Side-chain swaps in an antibody Fv against an ABM domain protein

The starting design is an antibody Fv set against the helices and loops of an ABM domain-containing protein from Oceanospirillaceae. Every structure and outcome here is computed, with no measured affinity behind it.

Target: MIRVLIERNIMDGLEDIYEESVRNILQSAIQAPGFLAGESMKDASNPLRRLTLSKWRSIQDWNNWNNSNQRTELMYKIDPMLSEPEKITILEHA

Starting design: VH: EVKLEESGGGLVQPGGSMKLSCAASGFTFSERRMDWVRQSPEKGLEWVAEILYKGLNYAIHYAESVKGRFTVSRDDSKSSVYLQMNSLRAEDTGIYYCSGGNSEYWGQGTLVTVSA VL: QVVLTQSPGIMSASPGEKVTITCSASSSVDFIYWFQQKPGTSPKLWIYSTSKLASGVPARFRGSGSGTSYSLTISRMEAEDAATYYCQQLFYPPQTFGGGTKLEIK

Numbering runs sequentially along each chain, not by an antibody scheme. Heavy-chain Arg33, Glu50, Leu52 and His61 surround target Tyr76, while heavy-chain Tyr53 and Leu56 meet target Asp79. The light chain covers target Leu14, Ile17, Lys77 and Pro80. Each variant is built on the reference, the best design so far, initially this one.

Light-chain Phe91Tyr/Tyr92Leu, in CDR-L3, has a negative predicted effect. The ring at 91 moves from target Lys77 and Pro80 to Met81, and Leu92 cannot keep the tyrosine's hydrogen bond to Lys77. Light-chain Asp30 also loses its salt bridge to that lysine, so a looser hold on Lys77 may be the cost.

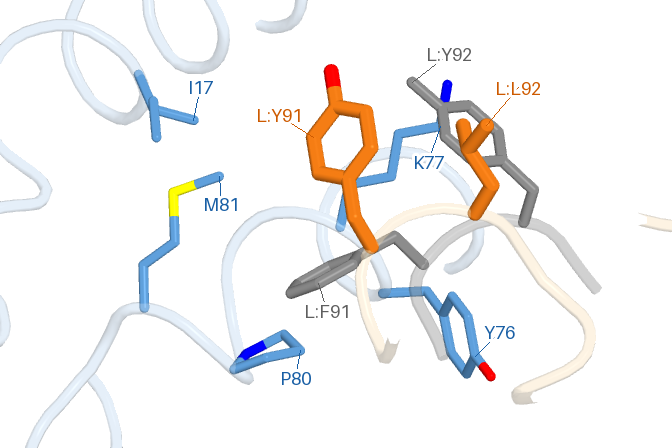
Light-chain Phe91Tyr/Tyr92Leu near target Lys77, Pro80 and Met81, with old side chains gray, new ones orange and target residues blue. In every panel, a dashed line is a polar contact in that particular model; some don't hold up in repeat predictions, and the text doesn't count them.

For heavy-chain Tyr53Asn (CDR-H2) with light-chain Asp30Tyr (CDR-L1), the predicted effect is strongly negative. Tyr53 hydrogen-bonds to target Asp79 and rests against Pro85, whereas the shorter asparagine finds no lasting partner. Tyr30 still meets target Ile17 but has no charge to pair with Lys77. Either loss could matter.

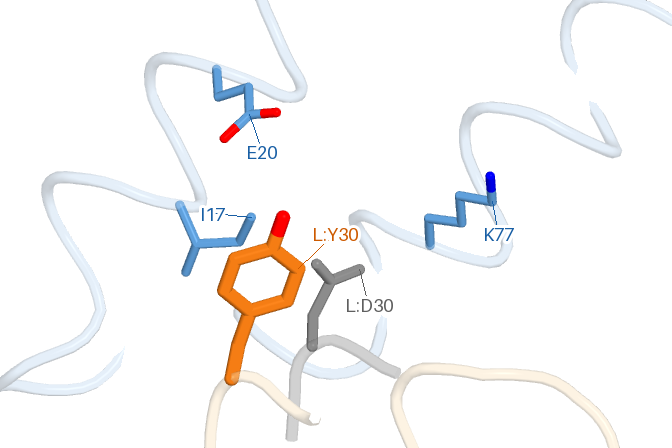
Light-chain Asp30Tyr beside target Ile17, Glu20 and Lys77.

Heavy-chain Arg32Lys/Leu56Arg, in CDR-H1 and CDR-H2, is predicted to be strongly negative. Lys32 gives up the arginine's hydrogen bond to the target Ser83 backbone. Arg56 keeps leucine's contact with target Met75 and forms salt bridges to Asp79 and Glu86, but lies near the like-charged Arg71. Heavy-chain packing on target Tyr76 thins and the Tyr53 hydrogen bond disappears, which may outweigh the new charge pairs.

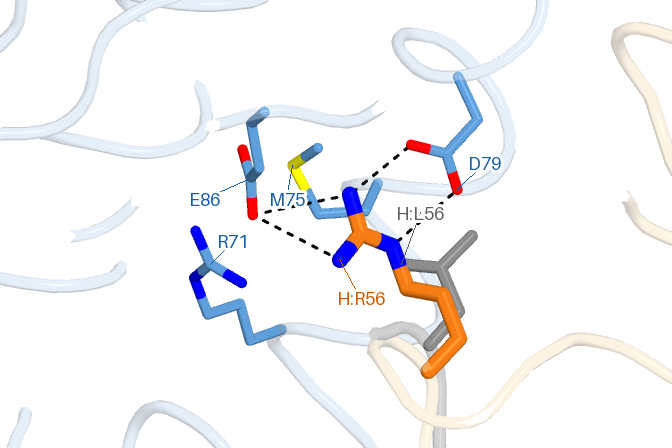
Heavy-chain Leu56Arg among target Arg71, Met75, Asp79 and Glu86.

Pairing heavy-chain Leu56Asn with light-chain Ser49Glu (CDR-L2) gives a negative predicted effect. Glu49 reaches target Leu14, which serine only grazes, but Asn56 loses leucine's fit against target Met75 and Asp79. A polar amide is plausibly a poorer neighbour for methionine.

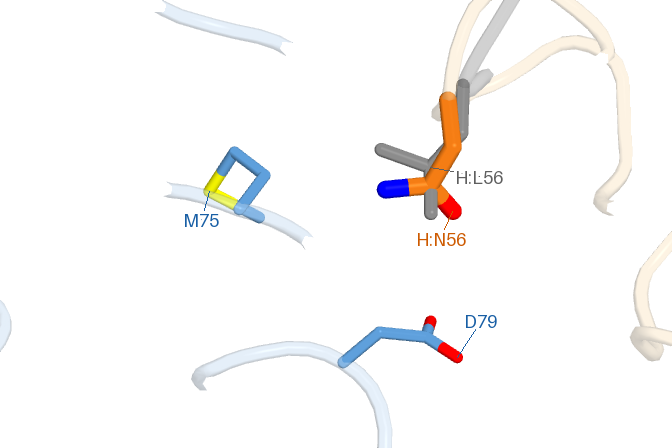
Heavy-chain Leu56Asn beside target Met75 and Asp79.

Heavy-chain Tyr53Leu with light-chain Gln95Ser (CDR-L3) comes out negative in prediction. Position 95 only brushes target Tyr76 with either side chain, so suspicion falls on Leu53, which loses both the hydrogen bond to target Asp79 and the Pro85 contact. A new salt bridge from heavy-chain Arg33 to Asp79 apparently does not compensate.

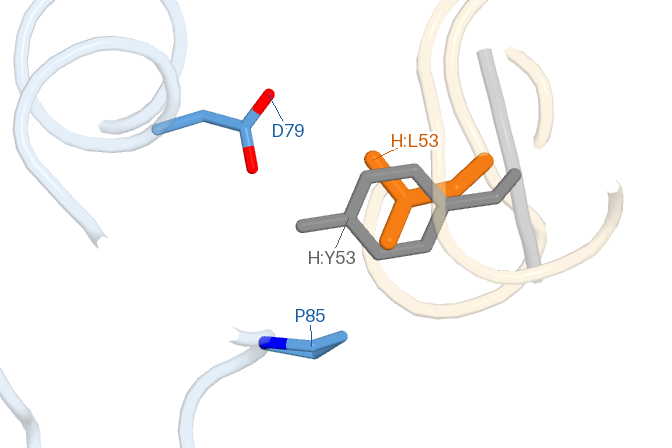
Heavy-chain Tyr53Leu near target Asp79 and Pro85.

The predicted effect of heavy-chain Glu50Ser (CDR-H2) with light-chain Tyr33Ser (CDR-L1) is positive, and this variant becomes the reference. Ser50 drops glutamate's hydrogen bond to target Tyr76, and Ser33 loses a faint touch on Pro80. The light chain also loses its salt bridge and hydrogen bond to target Lys77. In exchange, heavy-chain His61 hydrogen-bonds to target Glu73, and heavy-chain Asn102 to the Pro80 backbone. Smaller side chains may let the Fv settle differently, though their own contacts do not explain the gain.

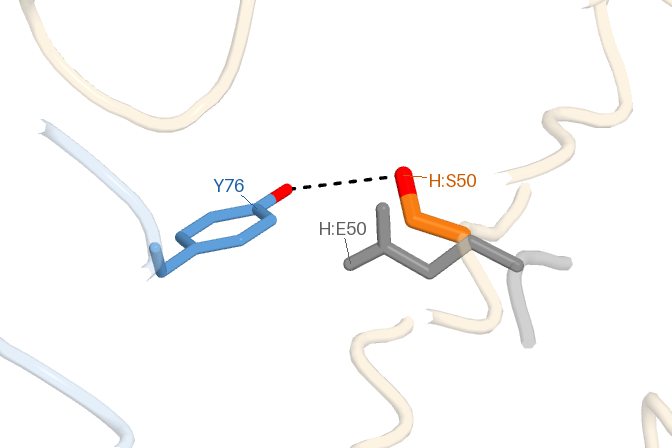
Heavy-chain Glu50Ser beside target Tyr76.

Heavy-chain Arg33Ile/Asn57Tyr, in CDR-H1 and CDR-H2, is predicted to be about neutral, so the reference stays. Ile33 keeps arginine's contact with target Tyr76 and adds Asp79. Asn57 hydrogen-bonds to target Thr72 and the Asn66 backbone; tyrosine instead bonds to Asn66 and lies along Asn67. With the heavy-chain His61 bond also gone, gains and losses seem to cancel.

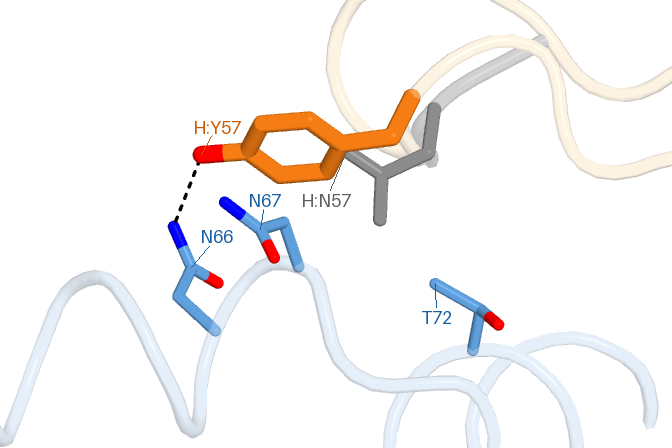
Heavy-chain Asn57Tyr near target Asn66, Asn67 and Thr72.

With heavy-chain Arg33Tyr/Leu56Asn, the predicted effect is strongly negative. The original pair covers target Tyr76, Met75 and Asp79, but the variant cannot be placed reliably on the target, leaving no contacts to interpret. Leu56Asn has now appeared in two losing variants.

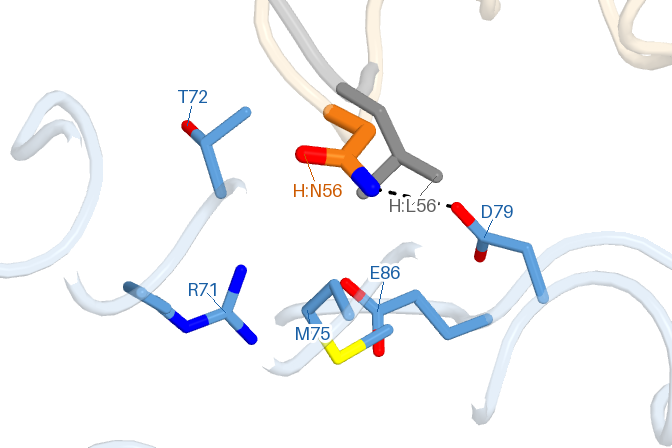
Heavy-chain Leu56Asn with target Thr72, Met75 and Asp79.

Heavy-chain Arg32Tyr/Tyr53Arg leaves the prediction essentially unchanged and is not kept. Arg32 only skims target Ser83 and Glu84, while Tyr32 lies against Pro85. Arg53 trades tyrosine's hydrogen bond and Pro85 contact for salt bridges to target Asp79 and Glu86. The two new residues appear to share the old tyrosine's job.

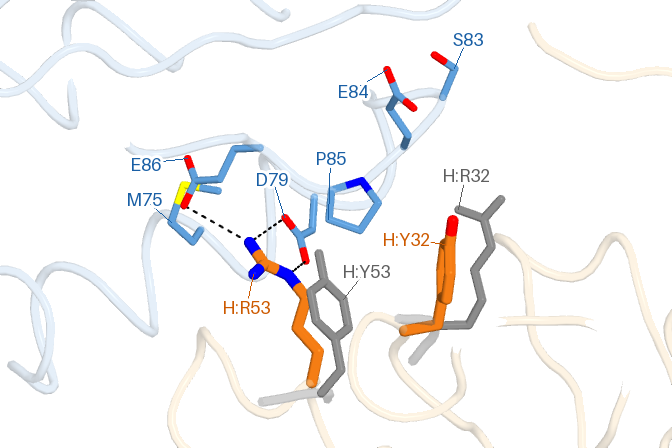
Heavy-chain Arg32Tyr/Tyr53Arg near target Asp79, Pro85 and Glu86.

A negative predicted effect follows from heavy-chain Asn57His/Asn102Trp. His57 keeps the bond to the target Asn66 backbone but exchanges Thr72 for Asn67. In CDR-H3, Trp102 covers target Asp79 and Pro80 without asparagine's backbone hydrogen bond. Added bulk may be a poor substitute for those polar links.

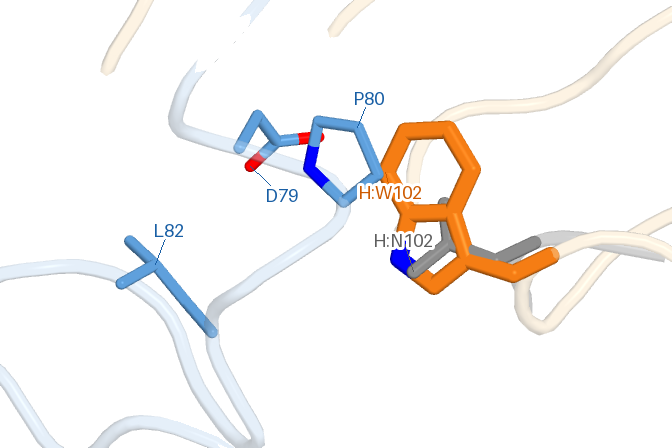
Heavy-chain Asn102Trp beside target Asp79, Pro80 and Leu82.

Heavy-chain Asn57Thr with light-chain Phe91Ser has a negative predicted effect. Thr57 touches target Asn67 but makes neither of asparagine's hydrogen bonds. In the reference, Phe91 fills a hydrophobic patch of target Leu14, Ile17, Pro80 and Met81, whereas serine merely grazes Lys77. Both losses probably count, despite a restored salt bridge from light-chain Asp30 to Lys77.

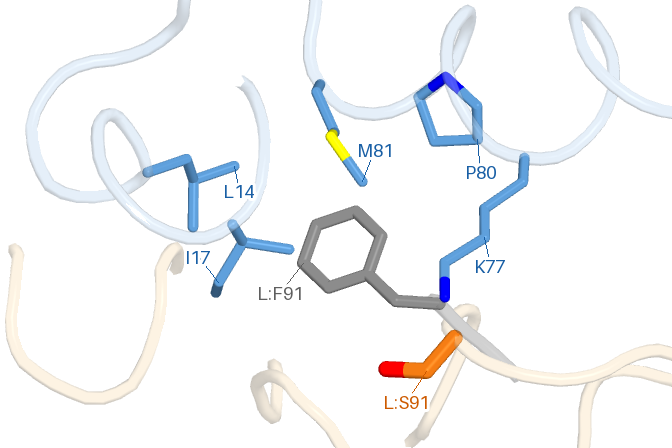
Light-chain Phe91Ser among target Leu14, Ile17, Pro80 and Met81.

Combining heavy-chain Asn57Thr with light-chain Asp30Leu is strongly negative in prediction. Thr57 again forfeits the bonds to target Asn66 and Thr72, while Leu30 touches target Ile17 just as aspartate does. The contacts do not account for so large a drop.

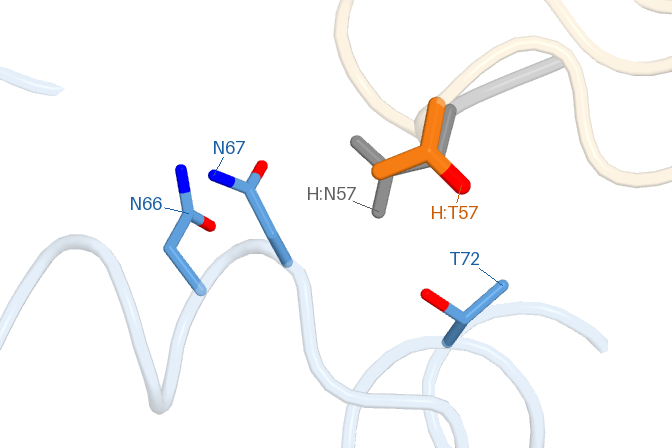
Heavy-chain Asn57Thr near target Asn66, Asn67 and Thr72.

For heavy-chain Leu52Tyr (CDR-H2) with light-chain Asp30Ile, the predicted effect is negative. Both keep their old contacts, with Tyr52 adding target Asp79 and Ile30 adding Lys77. The cost may lie with heavy-chain neighbours: Tyr53 leaves target Pro85, and Asn57 and His61 each lose a hydrogen bond.

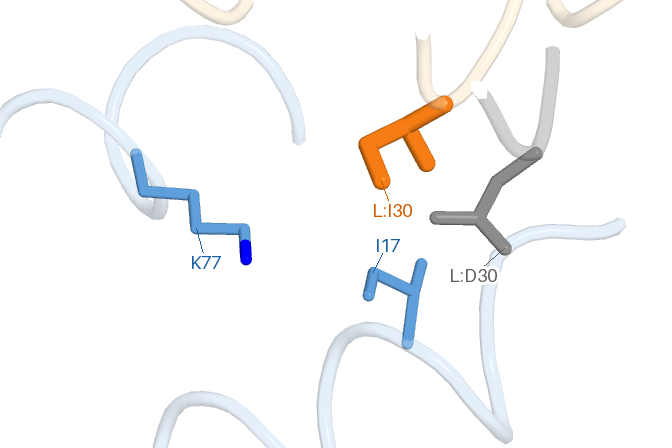
Light-chain Asp30Ile beside target Ile17 and Lys77.

Heavy-chain Glu31Trp (CDR-H1) with light-chain Asp30Leu is predicted to be negative. The two positions still touch target Pro85 and Ile17 respectively, and only the contact of light-chain Tyr48 with target Met11 is lost. That explains little, although trading two acids for hydrophobic groups could be unfavorable if they remain exposed to water.

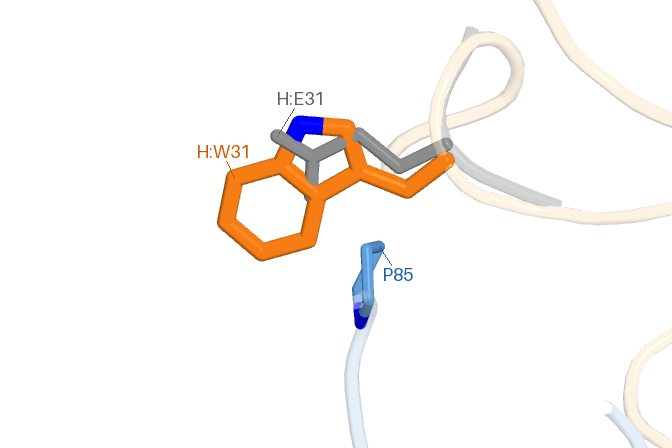
Heavy-chain Glu31Trp beside target Pro85.

Heavy-chain Asn102His with light-chain Phe91Arg has a positive predicted effect and becomes the reference. His102 stays against target Pro80 and replaces the bond to its backbone with hydrogen bonds to the backbone and side chain of Asp79. Arg91 keeps phenylalanine's contacts with target Ile17 and Met81 and adds a salt bridge to Glu20. It leaves target Leu14 and Pro80, which light-chain Ser49 and Leu90 pick up. Arginine's long stem and charged tip plausibly suit a hydrophobic patch edged by an acid, but neither swap is tested alone.

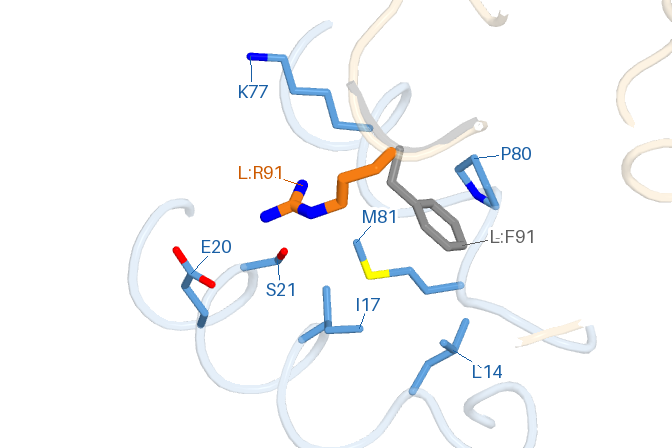
Light-chain Phe91Arg among target Ile17, Glu20 and Met81.

The best design overall carries heavy-chain Glu50Ser/Asn102His and light-chain Tyr33Ser/Phe91Arg. Its predicted effect relative to the start is positive, and its interface is modelled with confidence.

Final design: VH: EVKLEESGGGLVQPGGSMKLSCAASGFTFSERRMDWVRQSPEKGLEWVASILYKGLNYAIHYAESVKGRFTVSRDDSKSSVYLQMNSLRAEDTGIYYCSGGHSEYWGQGTLVTVSA VL: QVVLTQSPGIMSASPGEKVTITCSASSSVDFISWFQQKPGTSPKLWIYSTSKLASGVPARFRGSGSGTSYSLTISRMEAEDAATYYCQQLRYPPQTFGGGTKLEIK

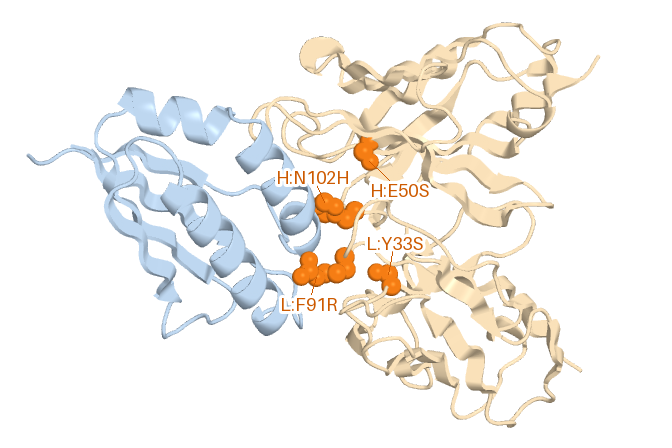
The whole final complex, with the target pale blue, the binder pale orange and side chains that differ from the start as orange spheres.

The predictions favor a binder that grips the target helix from Thr72 to Met81 with both packing and hydrogen bonds. On the heavy chain, that means Arg33, Leu52 and His61 around target Tyr76, a hydrophobic Leu56 against Met75, and hydrogen-bond donors at 53 and 102 for Asp79. Heavy-chain Asn57 ties down target Asn66 and Thr72. On the light chain, they favor Phe31 over target Leu14 and Ile17, Lys52 paired with Asp12, and a long side chain at 91 that covers Ile17 and Met81 while bringing positive charge to Glu20. Small residues at heavy-chain 50 and light-chain 33 are favored as a pair.

The predictions disfavor variants with asparagine or arginine at heavy-chain 56, a residue at heavy-chain 53 that fails to bond to target Asp79, threonine at heavy-chain 57, serine at light-chain 91, or a hydrophobic replacement for light-chain Asp30. Because all swaps come in pairs, these single-position preferences remain inferences.